# Side-chain replacements in a minibinder against ribosomal protein uS8

Our target is the small ribosomal subunit protein uS8 from Xylella fastidiosa.

Here is its sequence: MSMTDPIADMLVRIKNAASVGKPNVRFPFSKVKLAIALVLKNEGYIFDAKVIQSDNSKSDIEVVLKYFEGRPVIRILKRVSRSGLRKYCGKAELPEVLGGLGVSIISTSKGIMTDSKARESGVGGEVLCFVA

And here is the starting minibinder: GPLLTDEEFDAILLELRNGMRRNAPPADVLRVLLEMARRTERAERLLILREAVAFMEYRIREDGEVATEESRRLKEEARAEIERKLAAQ

Folding the sequences together gives this model.
Amino acid sequence: MSMTDPIADMLVRIKNAASVGKPNVRFPFSKVKLAIALVLKNEGYIFDAKVIQSDNSKSDIEVVLKYFEGRPVIRILKRVSRSGLRKYCGKAELPEVLGGLGVSIISTSKGIMTDSKARESGVGGEVLCFVA
Amino acid sequence: GPLLTDEEFDAILLELRNGMRRNAPPADVLRVLLEMARRTERAERLLILREAVAFMEYRIREDGEVATEESRRLKEEARAEIERKLAAQ
């Protein structure tokens, strides 16, 4: 795992924890990571995300994973824009995951949000990840 | 049956999204996808349905379950309907 892409690290930790049925997963805090996690919560992919203070004054994010009938709700969690290969889209070019069955998470001038919210707000931005 | 409007197509996809987040049985999802394929002629919409059917196959394999005969049949029917209409474009 490379720490050159902290968002990719977050997504891998979430996907790995979900695949083995863990109730929660923790990773180092950043404003961008928290914003992504809150979009996941609002869209119904996780139960909760909160900031936790550690003993050494560093902060972590704890994500409470969501399951139905023993299976994780998150099935696809894919990093799109990467260091060295950023993916930007205008509002008319924002990717639609599985025709709307999933979401893309976009970093815009108005905040981190889903592709549908970005279209409603009239903004484009950097495509961070796909979720389904 | 009558063709789906864009609004009807989008509404059904949203309902499927909610069902899939609750791990709706694959046969139930595939039955809806097959019906949508029968009521859709636009290539853009058919391509969406093709990806959704492929996603359902992926989910079945990821879960490690043996596909039921019904799920396998519905998947093949949906794929066949979609490919037939795409080839006719």

All the structures and binding outcomes we discuss are predicted by a model; none is measured in an experiment.

## E65G

We begin in a binder loop with E65G, which ranks lower than the start. E65 forms a salt bridge with target R71. Glycine removes that charge and loosens the backbone, and either effect might explain why the calculation cannot place this mutant reliably. The starting sequence remains our working design, the one we build on and compare against.

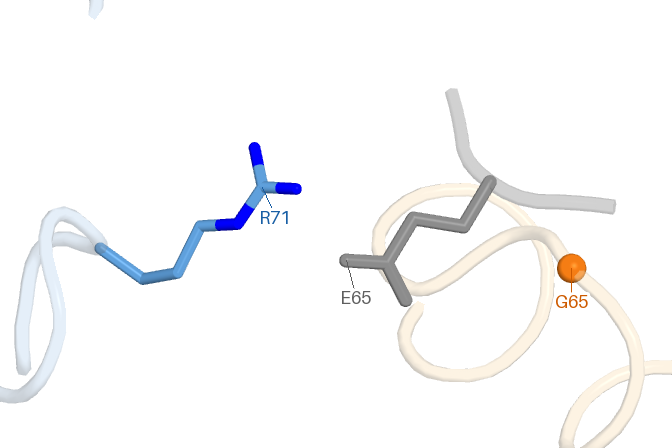
E65G near target R71, with the mutant laid onto the earlier pose, the old side chain in gray, the new in orange and the target in blue. The close-ups each come from a single predicted structure, whose polar contacts are dashed; the description keeps to bonds found in a majority of the models.

## N23P and Y58E

Now we pair N23P, in a loop, with Y58E, on helix 3, and the calculation disfavors the result. N23 hydrogen-bonds to target R75 and the backbone of R71, while Y58 rests against target I76. The mutant finds no dependable binding position. Proline could distort the loop, and glutamate is a poor partner for isoleucine, but we cannot separate the two. We keep neither.

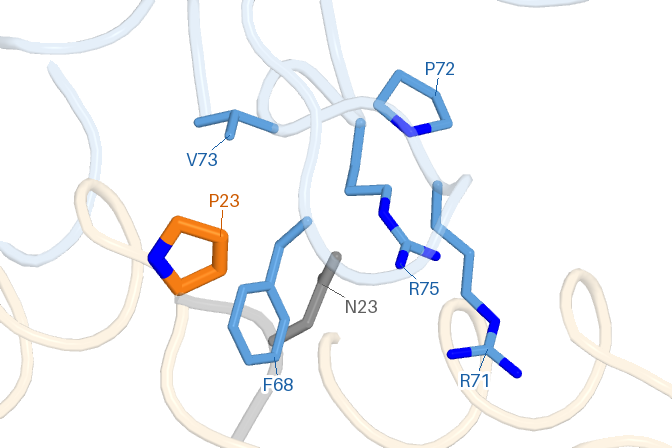
N23P with target F68, R71 and R75.

## N23G

At the same loop position, N23G leaves the ranking essentially unchanged. The asparagine's hydrogen bonds disappear, and glycine only grazes target F68. Meanwhile, binder Y58 gains a hydrogen bond to the backbone of target R75. The original bonds therefore seem dispensable, or at least replaceable. We stay with N23.

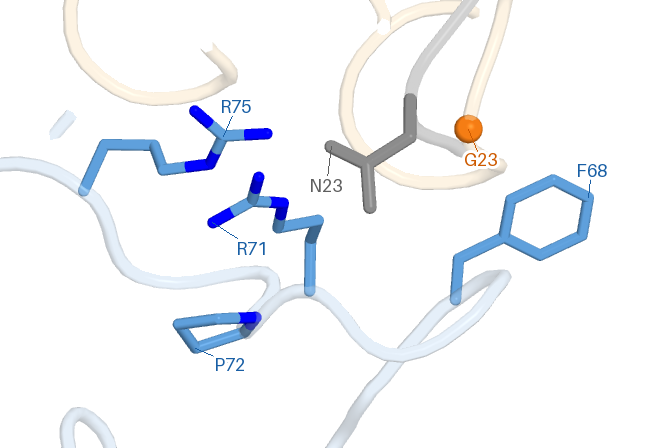
N23G beside target F68, R71, P72 and R75.

## R17S

On helix 1, R17S is expected to reduce affinity. R17 lies against target L101, a reminder that arginine has a hydrocarbon stem as well as a charged tip. Serine is probably too short to cover that leucine, although the mutant's placement is too uncertain to confirm it. R17 stays.

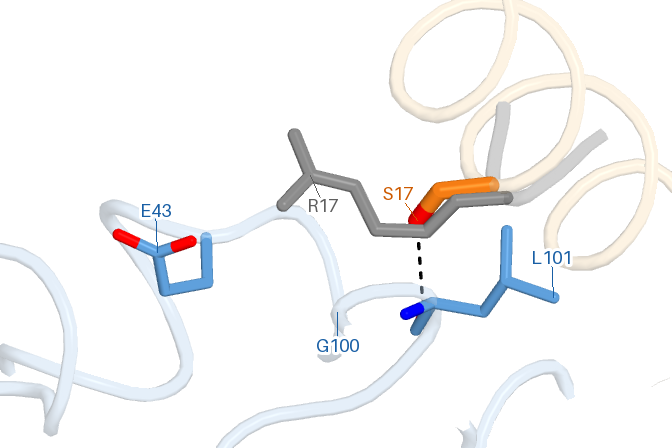
R17S with target E43, G100 and L101.

## R21F and D63Y

Combining R21F on helix 1 with D63Y on helix 3 gives a mutant predicted to bind more weakly. R21 hydrogen-bonds to the target's E43 backbone and to Y45, whose ring it also touches. D63 leans on target R71 and forms a salt bridge with R75. With both aromatics installed, no convincing complex emerges. Lost polar contacts or added bulk at either site could be responsible, and we drop both replacements.

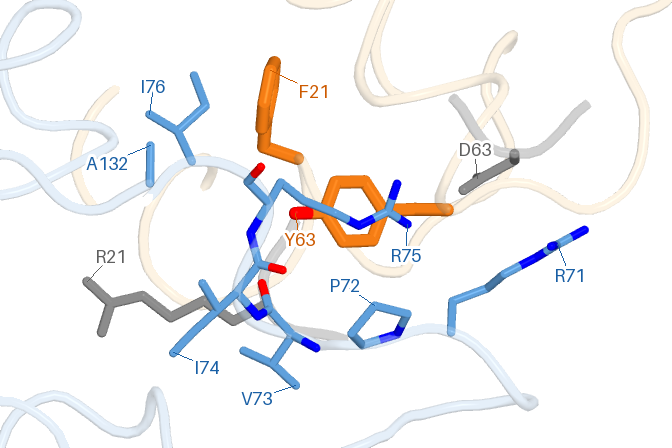
R21F and D63Y laid onto the earlier pose, near target R71, V73, R75 and I76.

## R21K

Next comes R21K alone, and it is strongly favored by the calculation. Lysine keeps the hydrogen bond to the target's E43 backbone and still lies against Y45. It gives up the hydrogen bond to that tyrosine but reaches target V73, while binder R17 gains a salt bridge with E43. A slim, flexible cation plausibly fits here better than arginine's broad head. K21 enters the working design.

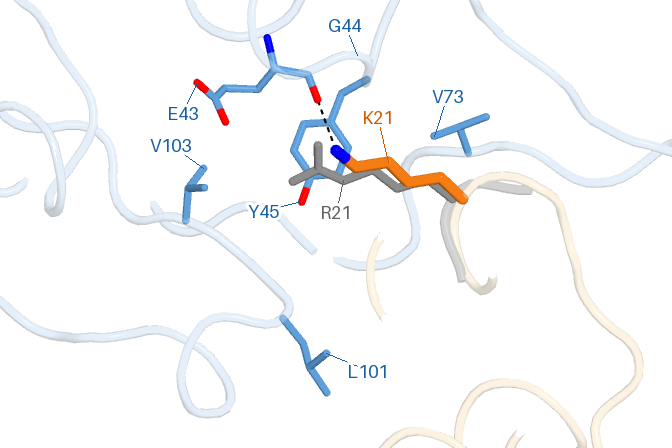
R21K among target E43, Y45 and V73.

## R22L

One step along helix 1, R22L ranks far lower. R22 sits against target F68, and we might expect leucine to suit an aromatic neighbor. Yet the calculation no longer settles on a trustworthy arrangement. The contact with F68 does not explain a loss this large. We retain R22.

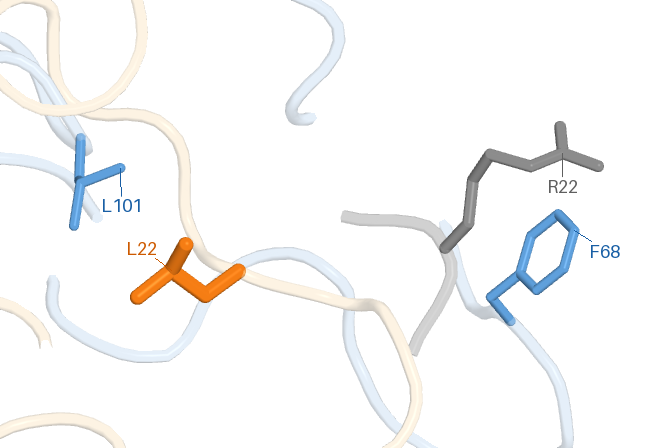
R22L laid onto the earlier pose, with target F68 and L101.

## L13I

Earlier in that helix, L13I is expected to enhance affinity. Leucine touches target L101, whereas isoleucine touches G100 as well. Branching closer to the backbone may fit this glycine-rich target loop more snugly. Notice that binder R17 loses its salt bridge with target E43, so that bridge appears unnecessary for a good ranking. We carry I13 forward.

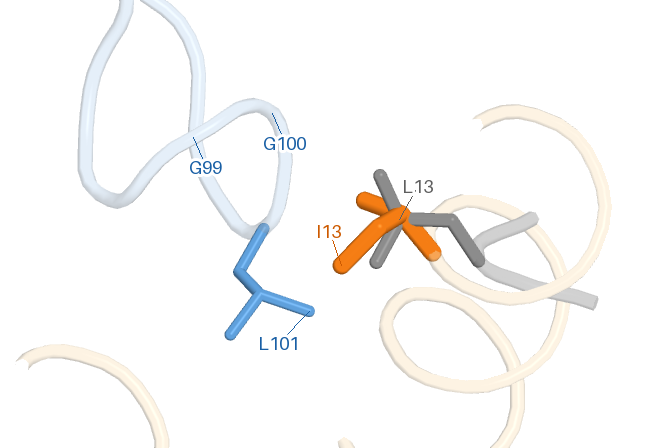
L13I against target G99, G100 and L101.

## D63G

Back on helix 3, D63G is predicted to bind much more weakly. In the working design, D63 forms salt bridges with target R71 and R75. Glycine offers just a backbone hydrogen bond to R71, and binder E62 also loses its bridge to R75. New contacts from binder R17 and E65 do not make up the difference. The likely lesson is that these target arginines need negative charge nearby, and D63 remains.

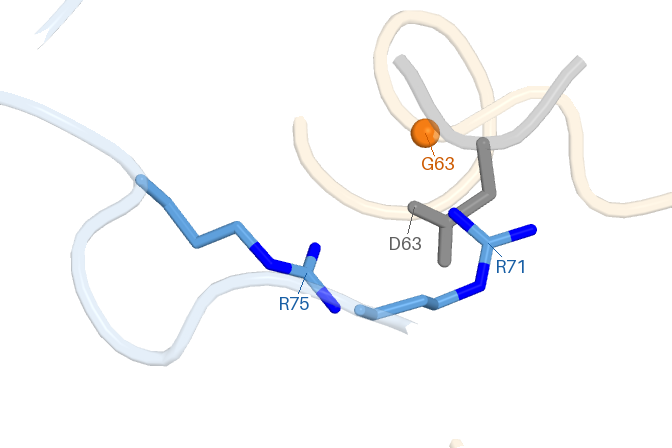
D63G with target R71 and R75.

## I48Q

The calculation favors I48Q, also on helix 3. Isoleucine simply rests on target G99. Glutamine keeps that contact, extends to E96 and hydrogen-bonds to the G99 backbone. Glycine leaves its backbone accessible, which may be why a polar amide suits this spot.

The wider interface shifts too. Binder L16 and A52 meet target L101, and binder R17 meets target V103. Binder I13 leaves L101, and binder F55 leaves target R75 and A132. Q48 joins the working design.

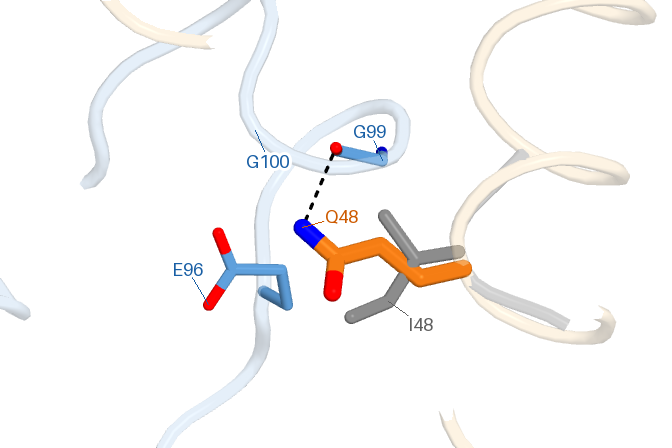
I48Q near target E96, G99 and G100, with the old binder laid onto the new pose.

## R22T and E51D

Together, R22T on helix 1 and E51D on helix 3 make no appreciable difference to the ranking. Threonine preserves the contact with target F68. The shorter aspartate loses E51's hydrogen bond to the target's G99 backbone and merely skims that loop. Unless the replacements offset each other, that bond seems to matter little. Neither is adopted.

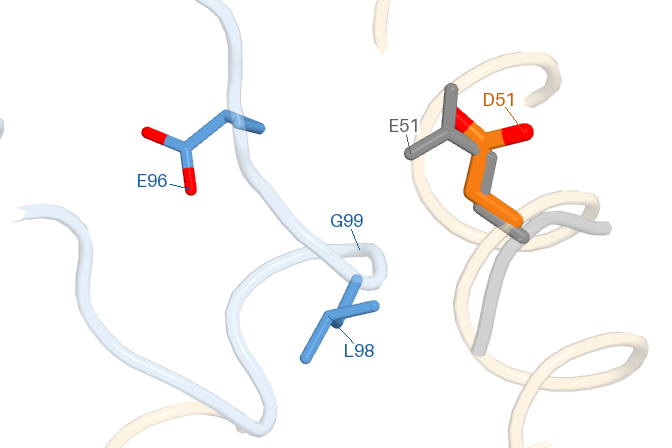
E51D beside target E96, L98 and G99.

## L47R and R59V

With L47R and R59V, both on helix 3, the binder is predicted to bind more tightly. Position 47 has no lasting target contact before or after. R59 holds a positive charge close to target R75, while valine is neutral and hardly reaches it. Relief of repulsion is a reasonable inference, but neither replacement is tested alone.

Elsewhere, hydrogen bonds appear from binder R17 to the target's G102 backbone, from the binder's M20 backbone to target R75, and from binder N23 to target E69. M20 lets go of target L101, and N23 loses its bond to R75. Both replacements go into the working design.

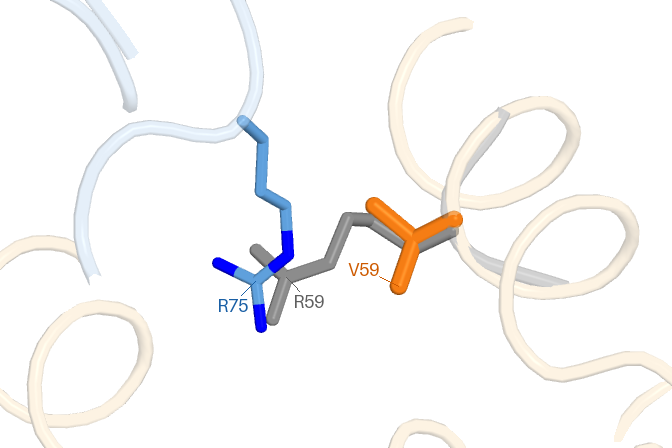
R59V next to target R75.

## R22K

Returning to helix 1, we find that R22K ranks about level with the working design. Lysine lies against target F68 as arginine does and carries the same charge, so little changes at the interface. We leave R22 in place.

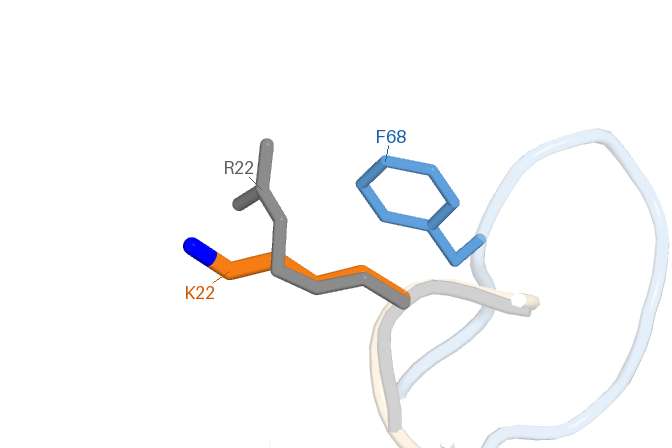
R22K alongside target F68.

## E51Q

The calculation is similarly indifferent to E51Q on helix 3. Glutamine maintains the contact with target L98 and adds a hydrogen bond to the G99 backbone. Negative charge thus seems optional here, and we see that an extra hydrogen bond need not raise predicted affinity. E51 stays.

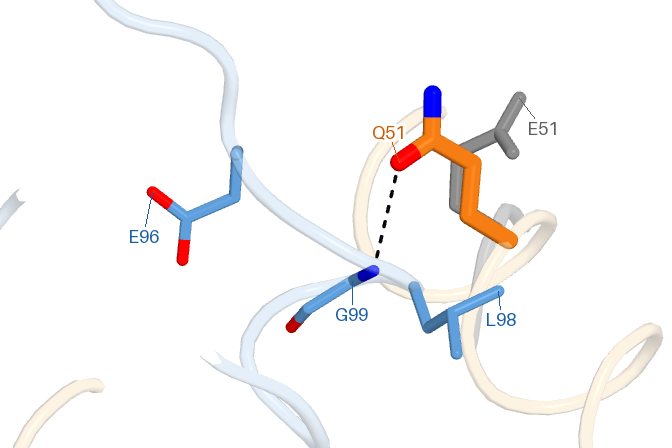
E51Q with target E96, L98 and G99.

## F55E

A turn further along, F55E is heavily disfavored by the calculation. The phenylalanine nestles among target I76, L98, L101 and A132, and glutamate holds on to L98 alone. The recently gained hydrogen bonds of binder R17, M20 and N23 vanish as well, although N23 finds other contacts. Putting a charge into this nonpolar patch is probably costly. We keep F55.

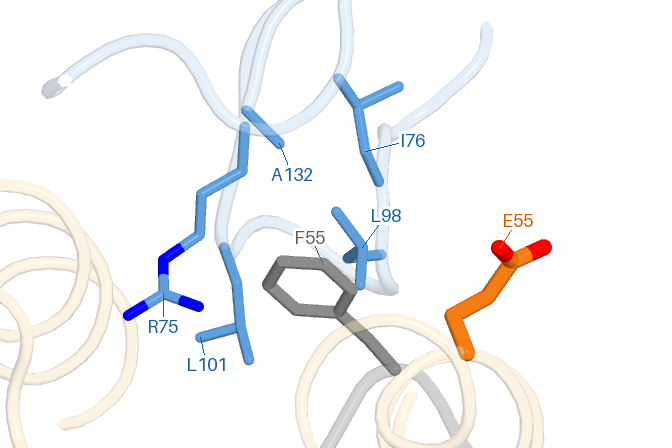
F55E among target I76, L98, L101 and A132.

## F55M

What about F55M? This mutant ranks lower, though less drastically. Methionine still reaches target I76, L98 and L101 but misses A132. Binder M20 and V59 gain contacts, while binder R17 and N23 lose hydrogen bonds. Nonpolar character appears to do part of the job, with the ring's shape supplying the rest. The working design is unchanged.

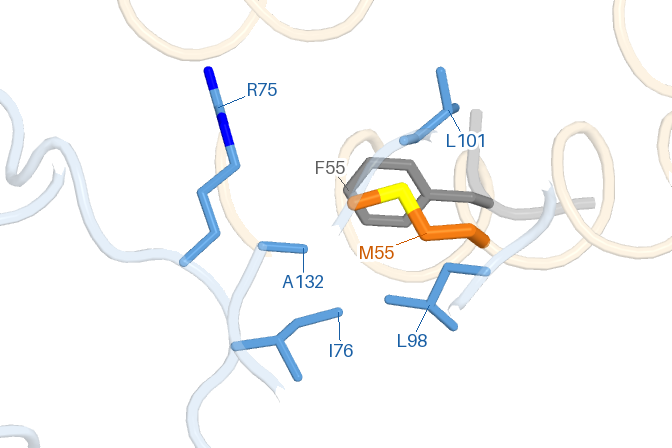
F55M among target I76, L98, L101 and A132.

## R22F and Y58W

Pairing R22F on helix 1 with Y58W on helix 3 leaves expected affinity about where it is. Phenylalanine keeps the contact with target F68, and tryptophan touches target R75 in addition to I76. So a nonpolar residue can be tolerated at position 22, at least in this setting, and the leucine result remains unexplained. We take neither replacement.

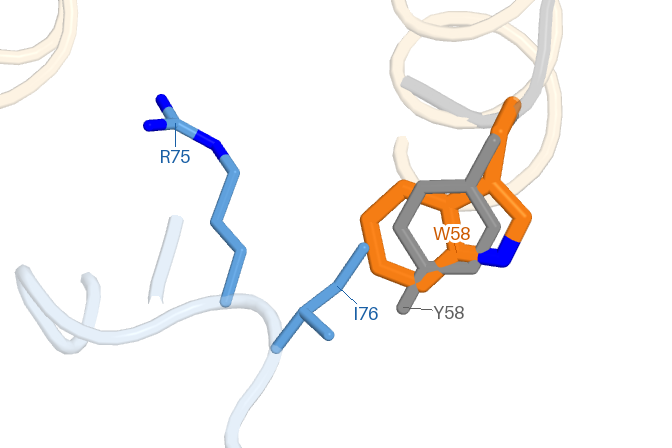
Y58W with target R75 and I76.

## R17V

On helix 1, R17V is predicted to bind more weakly. By now R17 spans target L101 and V103 and hydrogen-bonds to the G102 backbone. Valine retains only L101. Binder M20 regains contact with that leucine, while binder E51 loses target L98. As with serine, insufficient reach is a plausible cause, and we keep arginine.

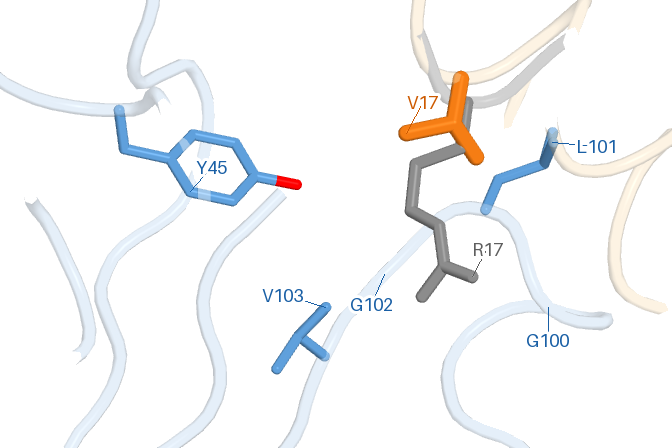
R17V near target L101, G102 and V103.

## L13I, R21K, L47R, I48Q and R59V together

Our best design overall carries these five replacements. It ranks far higher than the start, and its interface is predicted with confidence.

Here is its sequence: GPLLTDEEFDAIILELRNGMKRNAPPADVLRVLLEMARRTERAERLRQLREAVAFMEYVIREDGEVATEESRRLKEEARAEIERKLAAQ

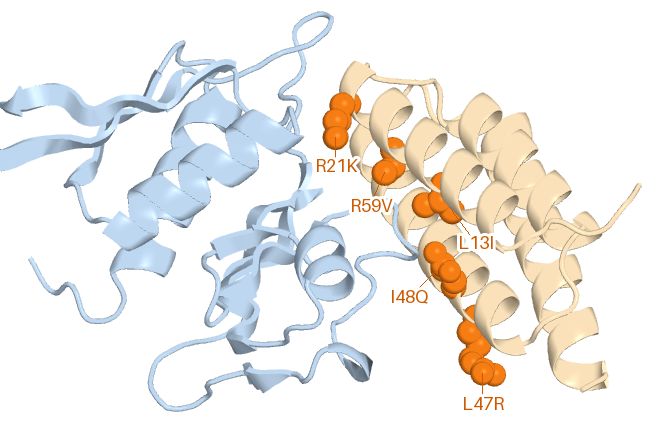
The whole final complex, with the target in pale blue, the binder in pale orange and side chains that differ from the start as orange spheres.

So what does this target want? On binder helix 3, the predictions favor phenylalanine at 55, set into the target's I76, L98, L101 and A132 patch, with an aromatic at 58 beside it. At 48 they prefer glutamine, which can bond to the target loop's backbone. On helix 1, they favor isoleucine at 13 against target G100, a long arginine at 17 across L101 to V103, and especially lysine at 21, by target E43, Y45 and V73.

Around target R71 and R75, the predictions favor acidic residues at binder positions 63 and 65. They also favor neutral valine at 59, though we see it only alongside L47R. Binder positions 22 and 51 accept several side chains, and 23 accepts glycine.

They argue against putting an acid at 55, shortening 17, removing the acids at 63 and 65, and, for reasons the contacts leave open, placing leucine at 22.